Editing a nanobody against a bacterial nucleotidyl transferase domain protein

The target is a bacterial polymerase nucleotidyl transferase domain-containing protein: MAEKLLVDIERSVRELCAERGIPVESVRFFGSRVLGMAQEESDVDIVLVSPAFEGKDIFQRTGMAKGIHRALVKRFKVPFDIVFCSVSDWLHGSSPLLQEIRRVA

The starting binder is a nanobody, numbered sequentially along its chain: QVQLVESGGGLVQAGGSLRLSCAASGITDSIKIMGWYRQAPGKERELVAGIILTIGFPYYADSVKGRFTISRDNAKNTVYLQMNSLKPEDTAVYYCAAMIDYDEPENYWGQGTQVTVSS

Predicted structure:
């Protein structure tokens, strides 16, 4: 695992969110890079937890974060997936994938 | 350009099931999120379910949790909405939606398919 890479990615996510007025509760990584199975081309999988996503559907949340995905891909040259969670979703969501991410984190 | 075609709508008795399909064509490699909205007469269009295609992460409206399941078949560029335990309140036109670029937030929409749940 390239810990410096993930630290740099989290810093960039927080900066990009700040530029857009999106408060960040937490940034969590999951998938192959957390499990130590990553290859150079592996996706970076992120859960972005923000109170600003409360009451918003997935399309609205993605629109609020306009430009973040493109900036991350441009800076780090790897594919990204971003899960947009509200604080309520993170604490109480029942999705099997989200439950697994919470256990690993 | 992306074109979305819904199918699987129809008339069903309360308590019944339907499965909706949405097939995407065109420049489909860039689709990030697909989902289903619905609109009943006199009501605003509302999200029913969405899915992040690369990781299969689903989102559901509270009104359908436990009854509806969204799934994907990326090889066919298709998403499905399995609707179980249907209620008359689920009667609406169901629209497939897709977002192809995080930096161009305009959604693509299908033409809609009617779901009617009779008591």
């Amino acid at each position: 695992m390239a810990e410096k890479l993930l630290v740099d990615i989290e810093r960039s996510v927080r900066e990009l969110c700040a530029e857009r007025g999106i408060p960040v509760e937490s940034v969590r990584f999951f998938g192959s890079r957390v499990l130590g199975m990553a290859q150079e081309e592996s996706d970076v999988d992120i859960v972005l937890v923000s109170p600003a996503f409360e009451g918003k559907d997935i399309f609205q949340r993605t629109g609020m974060a306009k430009g973040i995905h493109r900036a991350l891909v441009k800076r780090f040259k790897v594919p990204f997936d971003i899960v947009f969670c509200s604080v309520s979703d993170w604490l109480h969501g029942s999705s099997p994938l989200l439950q697994e991410i919470r256990r690993v984190a | 350009q992306v074109q979305l075609v819904e199918s699987g709508g129809g008339l069903v008795q309360a308590g019944g099931s339907l499965r909706l399909s949405c097939a995407a064509s065109g420049i489909t490699d860039s689709i990030k999120i697909m989902g289903w909205y619905r609109q009943a007469p006199g009501k605003e269009r509302e999200l029913v379910a969405g899915i992040i295609l690369t990781i299969g992460f689903p989102y559901y409206a509270d009104s359908v949790k436990g009854r509806f399941t969204i799934s994907r078949d990326n090889a066919k560029n298709t998403v499905y909405l399995q609707m179980n335990s249907l209620k008359p309140e689920d009667t609406a036109v169901y629209y497939c939606a897709a977002m192809i670029d995080y930096d161009e937030p305009e959604n693509y929409w299908g033409q809609g398919t009617q779901v009617t749940v009779s008591s």

All structures and binding outcomes here are computer predictions, not measurements.

The first candidate makes the edit Y102D in the binder's CDR3, where the tyrosine rests against target T62 and H69. Should it be considered a downgrade from the starting design?

Result: No, it is a predicted upgrade and becomes the current lead. D102 gives up the ring's contacts and forms a salt bridge with target R70, while binder A97 gains contact with target F59. A negative charge probably suits the nearby arginine better than an aromatic ring does.

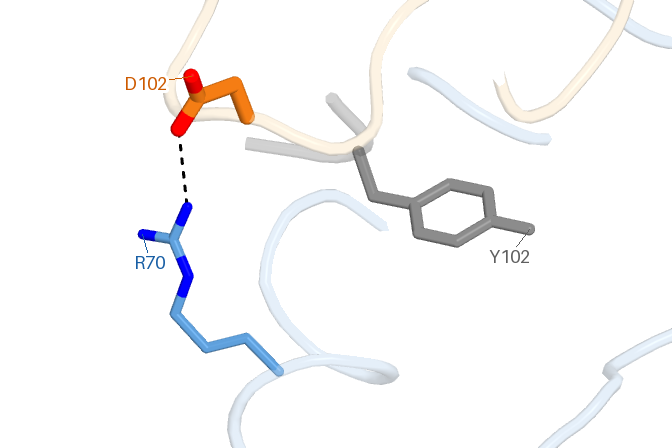
Y102D beside target R70, with the old side chain gray, the new one orange and target residues blue. In every panel, a dashed line is a polar contact in that particular model; the description keeps to bonds found in a majority of the models.

In CDR2, binder F57 lies against target V83, L97 and L98. Does F57N make the association less stable?

Result: Yes, the modelled association is less stable. N57 reaches only L97, binder I52 loses target I58 and V83, and the D102 salt bridge disappears. Asparagine is probably too short and polar to cover this hydrophobic patch.

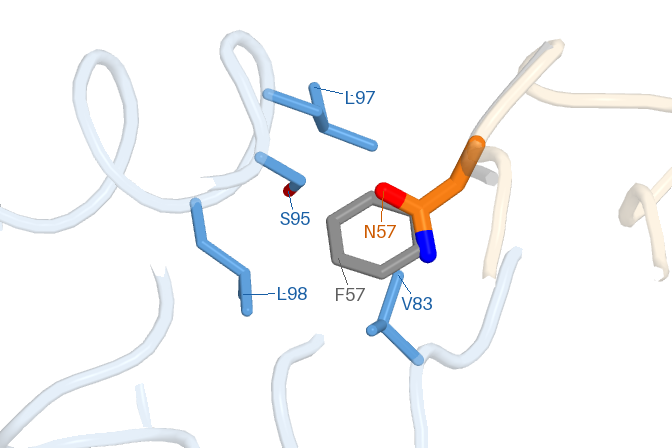
F57N with target V83, L97 and L98.

Binder I33, in CDR1, touches I58, F59 and T62 on a target helix. Is there any binding benefit from I33L?

Result: No benefit and no harm are predicted, so the lead stays. Leucine keeps I58 and F59 but lets go of T62. Binder Y37 gains packing against target D57, while the I52 contact with target I58 and the D102 salt bridge lapse. Either hydrophobic isomer seems adequate here.

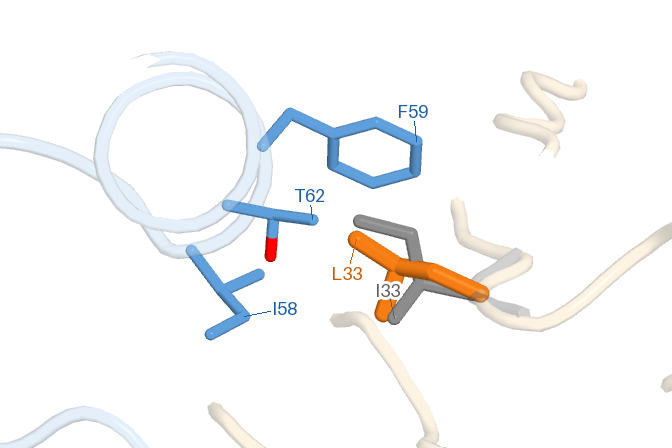
I33L with target I58, F59 and T62.

The next candidate is G35D/T54Y/D102N. Binder G35, in CDR1, grazes target F59, T54 in CDR2 hydrogen-bonds to target D81, and D102 pairs with target R70. Is this a downgrade from the current lead?

Result: Yes, a large predicted downgrade, with no reliable placement of the binder. Burying a charge near F59, adding a bulky ring near D81 or removing the charge facing R70 could each be responsible.

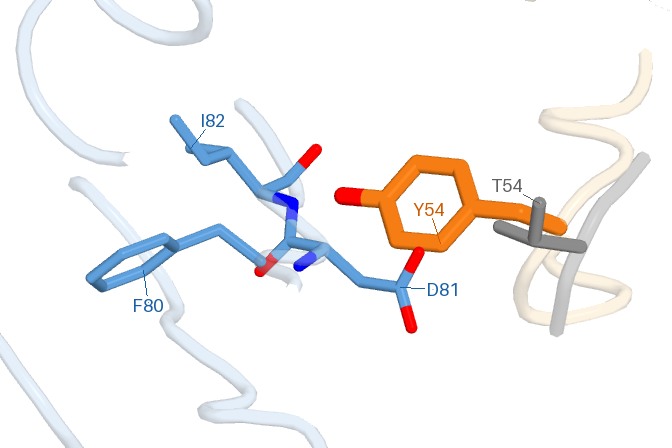
T54Y with target F80, D81 and I82.

Binder N107, in CDR3, sits against target F59. Does N107F destabilize the complex?

Result: Yes, the complex is predicted to be less stable. F107 still touches F59, so the ring finds no new partner. The D102 salt bridge is lost, but that also happened harmlessly with I33L, so the contacts do not fully explain the decline.

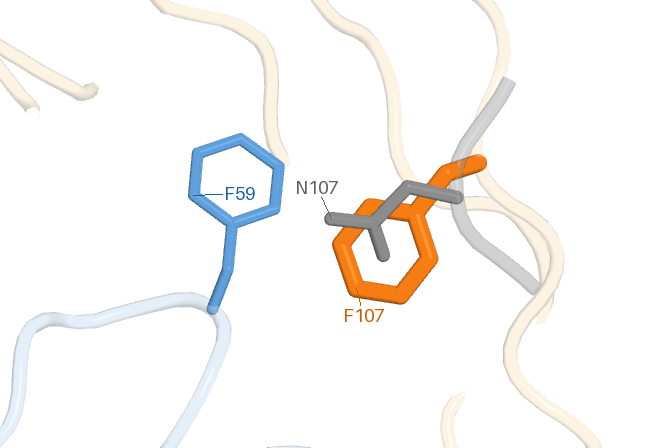
N107F with target F59.

Consider G35W/I52L/D103S. Binder G35 just brushes target F59, I52 in CDR2 contacts target I58 and V83, and D103 in CDR3 has no lasting partner. Does binding gain anything?

Result: No, the set is a severe predicted liability, and the binder has no dependable position on the target. Tryptophan in place of glycine is the most drastic change and may crowd F59, though the edits cannot be separated.

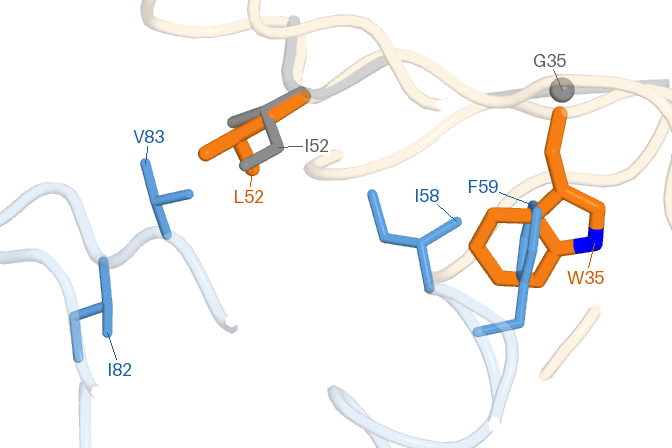
I52L and G35W with target I58, F59 and V83.

Another candidate carries I33L/I55T/F57R. Binder I33 meets target I58, F59 and T62. In CDR2, I55 touches target D81, and F57 covers target V83, L97 and L98. Should this count as a step down?

Result: No, it is a predicted step up, and all three edits enter the current lead. R57 forms a salt bridge with D81 while still lying against V83 and L97. T55 stays beside D81, L33 holds I58 and F59, and binder M99 gains target G63. Binder I52 loses its packing and T54 its hydrogen bond. Arginine plausibly helps because its long stem covers hydrophobic surface while its tip reaches the acid, but its share of the gain is not isolated.

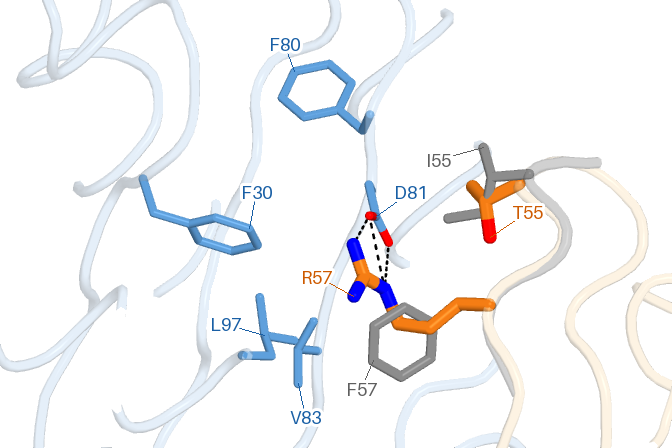
F57R and I55T with target D81, V83 and L97.

Binder G35 has only a glancing contact with target F59. Does G35A make the association less stable?

Result: Yes, far less stable in the prediction, which no longer settles on a bound arrangement. A single added methyl group is enough. The likely reason is that F59 needs the space glycine leaves open, although the nanobody's own fold may also depend on it. This could account for the earlier candidates with D35 and W35 as well.

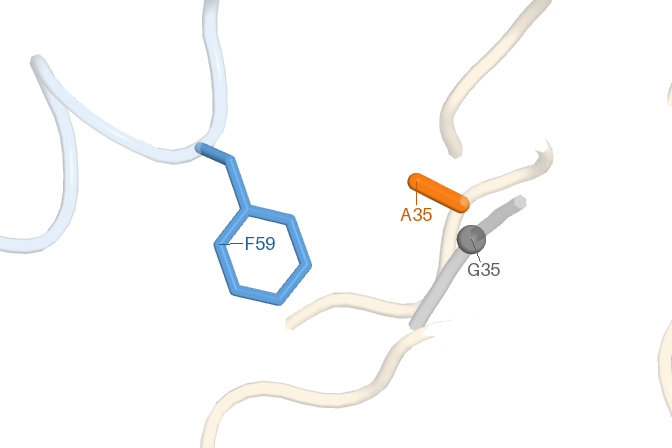
G35A with target F59.

Now take G35S/T55S/D103P. Binder G35 skims target F59, T55 rests on target D81, and D103 lightly touches target K66. Is there any benefit to binding?

Result: None. The predicted harm is large, and no credible complex emerges. Serine is bigger than the alanine that already proved too much at position 35, so little can be learned about the other two edits.

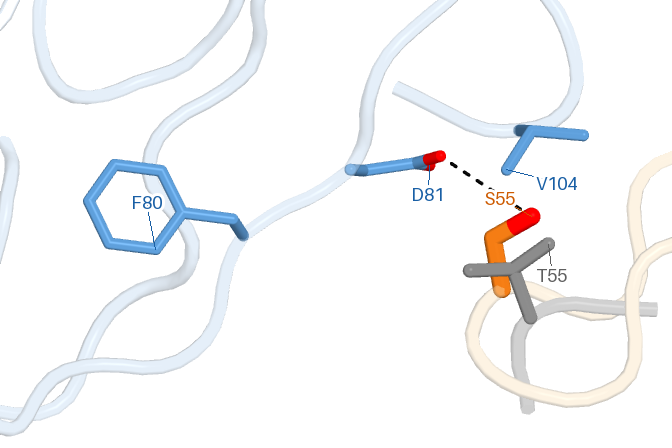
T55S with target F80 and D81.

In K32E/R57I/D101L, the replaced binder residues are K32 in CDR1, which touches target T62; R57, which engages target D81, V83 and L97; and D101 in CDR3, which has a backbone hydrogen bond with target R70. Is this candidate a downgrade?

Result: Yes, the computed downgrade is large. I57 retains only L97, L101 leans on R70 without the hydrogen bond, and E32 hardly reaches T62. Losing polar links to both D81 and R70 is a plausible cause.

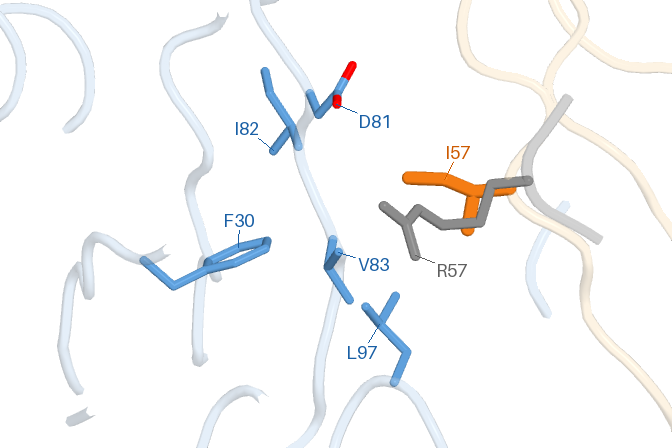
R57I with target D81, V83 and L97.

Binder L33 contacts target I58 and F59, binder Y59 in CDR2 lies on target I58, and binder D101 hydrogen-bonds with target R70. Does L33I/Y59F/D101E loosen the association?

Result: Yes, it is predicted to be much looser. I33 regains T62 and the new phenylalanine keeps I58, but E101 loses R70 and only grazes target H69. Binder M99 also loses target G63. Since isoleucine served well at 33 before, suspicion falls on the longer acid at 101 or the missing tyrosine hydroxyl.

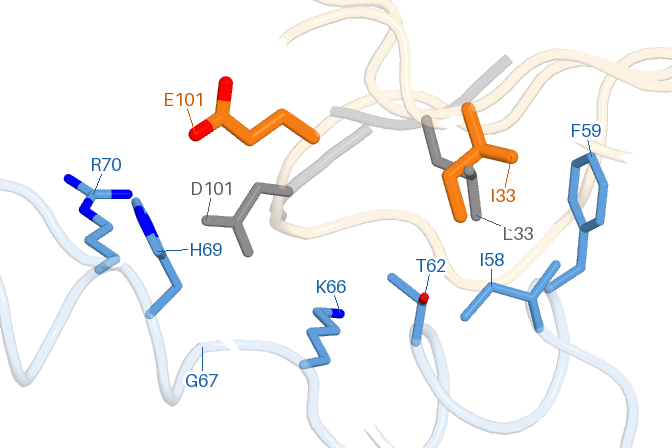
L33I and D101E with target I58, F59, T62 and R70.

Next comes L33Q/Y59W/D103T. Binder L33 sits on target I58 and F59, binder Y59 also meets I58, and D103 brushes target K66. Does this bring any binding advantage?

Result: No, it brings a large predicted disadvantage. Q33 keeps F59 and hydrogen-bonds to target T62 but loses I58. W59 stays on I58, T103 finds no consistent partner, and binder M99 loses target G63. A polar amide may be a poor trade for leucine on this hydrophobic surface, though the other edits could contribute.

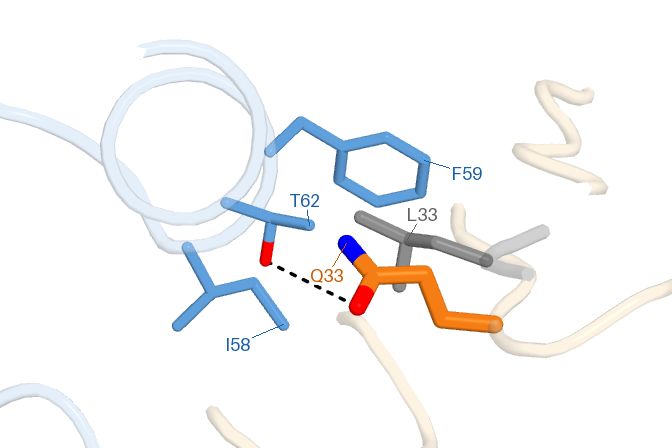
L33Q with target I58, F59 and T62.

Binder G50, in CDR2, makes no persistent contact with the target. Should G50I be considered a downgrade?

Result: Yes, a large one by prediction, leaving the binder without a well-defined placement. Lost contacts cannot explain this. Isoleucine probably intrudes on space needed by target I58 and F59 or by neighbouring binder side chains.

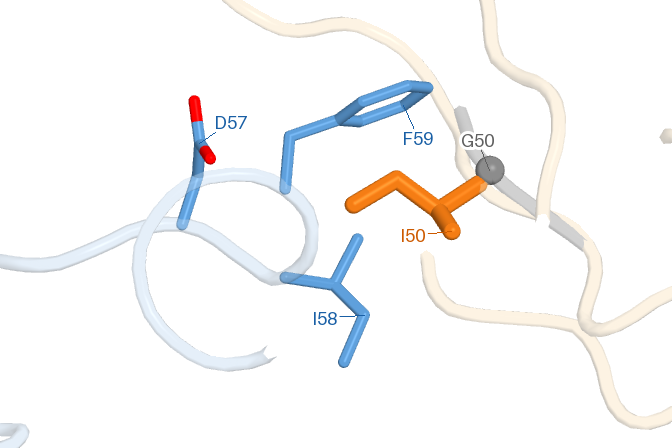
G50I with target D57, I58 and F59.

Binder G35 lies at the edge of target F59, while D103 and E104 in CDR3 both graze target K66. Does G35T/D103S/E104P reduce the stability of the complex?

Result: Yes, predicted stability falls sharply, and no binding mode can be trusted. Threonine at 35 is probably sufficient cause, which masks any effect of removing the CDR3 acids.

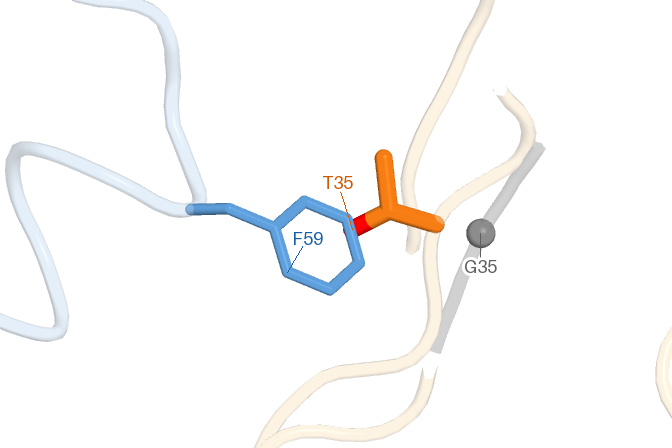
G35T with target F59.

The candidate L33P/G35R/D101Y alters binder L33, which contacts target I58 and F59; G35, which skims F59; and D101, which hydrogen-bonds with target R70. Is any binding benefit expected?

Result: None. It is a major predicted liability, again without a convincing complex. Arginine fills the space at 35, while proline may distort the CDR1 backbone and tyrosine removes an acid near R70.

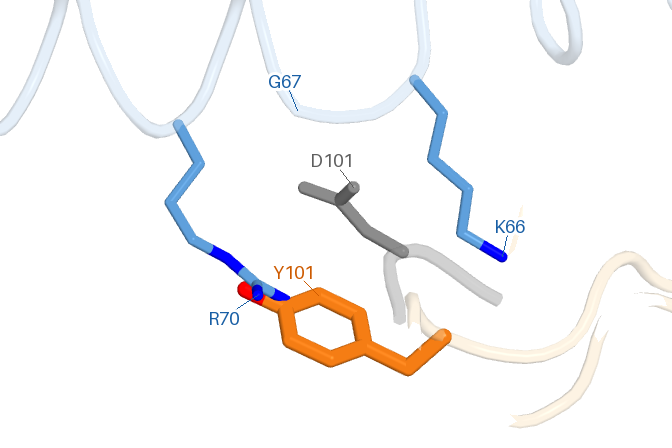
D101Y with target K66, G67 and R70.

Binder K32 touches target T62, I100 in CDR3 only brushes target K66, and N107 rests against target F59. Is K32E/I100L/N107V a downgrade from the current lead?

Result: No, it is a predicted upgrade and becomes the current lead. E32 keeps T62 and adds a salt bridge with K66, L100 makes a backbone hydrogen bond with K66, and binder M99 now packs against that lysine too. V107 offers F59 a compact hydrophobic partner. Reversing the charge near K66 probably helps, but K32E also appeared in a much poorer candidate, where it formed no such bridge, so the credit belongs to the set.

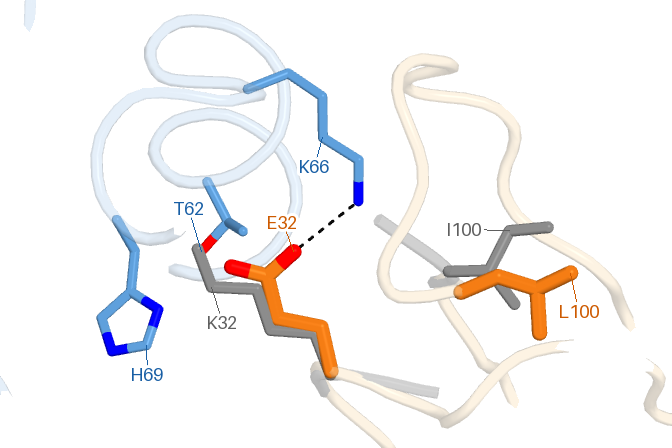
K32E and I100L with target T62 and K66.

Binder Y59 lies on target I58. In CDR3, A98 grazes target F59 and V107 presses against it. Does Y59P/A98G/V107Y make the association less stable?

Result: Yes, the modelled association is much less stable. P59 abandons I58, while G98 and Y107 keep roughly the old contacts. Binder R57 shifts from target V83 to F30 and D45, and binder I52 gains I58. Binder Y37 loses packing on target D57, and D103 loses a salt bridge with target R70. Proline may disturb the CDR2 strand, and the ring at 107 recalls the unfavorable N107F.

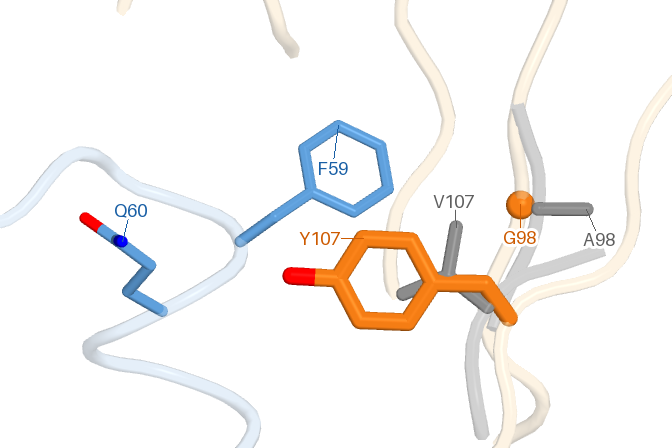
V107Y and A98G with target F59 and Q60.

Binder I52 lightly touches target I58 and T62, R57 engages target D81, V83 and L97, and Y59 contacts I58. Is there any binding benefit from I52P/R57K/Y59L?

Result: None. It is a predicted liability. K57 loses D81 and V83 and scarcely reaches L97. P52 grazes I58, L59 stays on it, and binder T54 gains target H69. Lysine keeps the charge but apparently cannot reproduce arginine's broad contacts, although the other edits may share the blame.

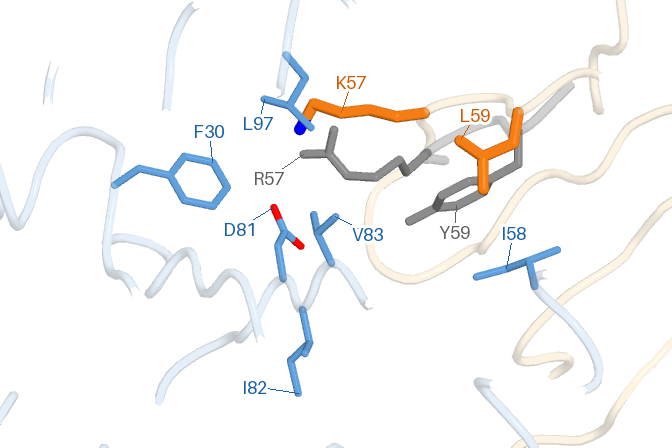
R57K and Y59L with target I58, D81, V83 and L97.

The best design overall carries K32E/I33L/I55T/F57R/I100L/Y102D/N107V. It is predicted to be far better than the start, with moderate confidence in the modelled interface.

Its sequence is: QVQLVESGGGLVQAGGSLRLSCAASGITDSIELMGWYRQAPGKERELVAGIILTTGRPYYADSVKGRFTISRDNAKNTVYLQMNSLKPEDTAVYYCAAMLDDDEPEVYWGQGTQVTVSS

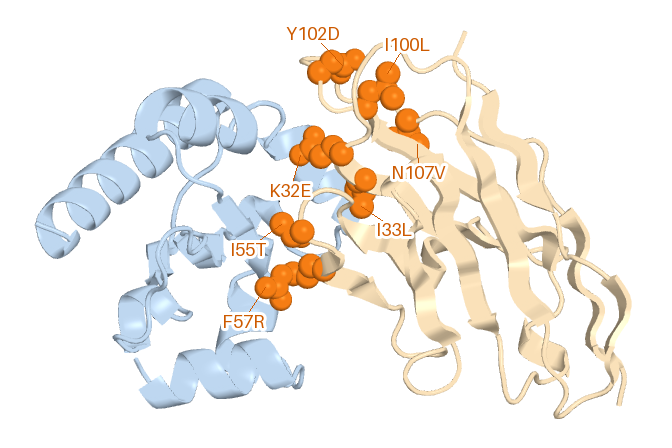
The final complex, with the target pale blue, the binder pale orange and side chains that differ from the start as orange spheres.

The predictions favor a close hydrophobic fit around target I58 and F59, supplied by binder L33, Y37, L47, Y59, A97, M99 and V107. Position 33 accepts leucine or isoleucine. The best design has a compact valine at 107, and both candidates with a ring there fared worse. The clearest lesson is to keep glycine at binder positions 35 and 50, where every replacement tried came with the loss of a reliable complex.

Around that core, the predictions favor complementary charges. Target K66 pairs with binder E32, and target R70 is held by the aspartates at binder positions 101 to 103. Target D81, V83 and L97 suit arginine at binder position 57, which combines reach, packing and positive charge, whereas candidates with asparagine, isoleucine or lysine there all declined. Binder Y59 and D101 also look worth keeping, even against conservative replacements, though they were only ever changed alongside other edits.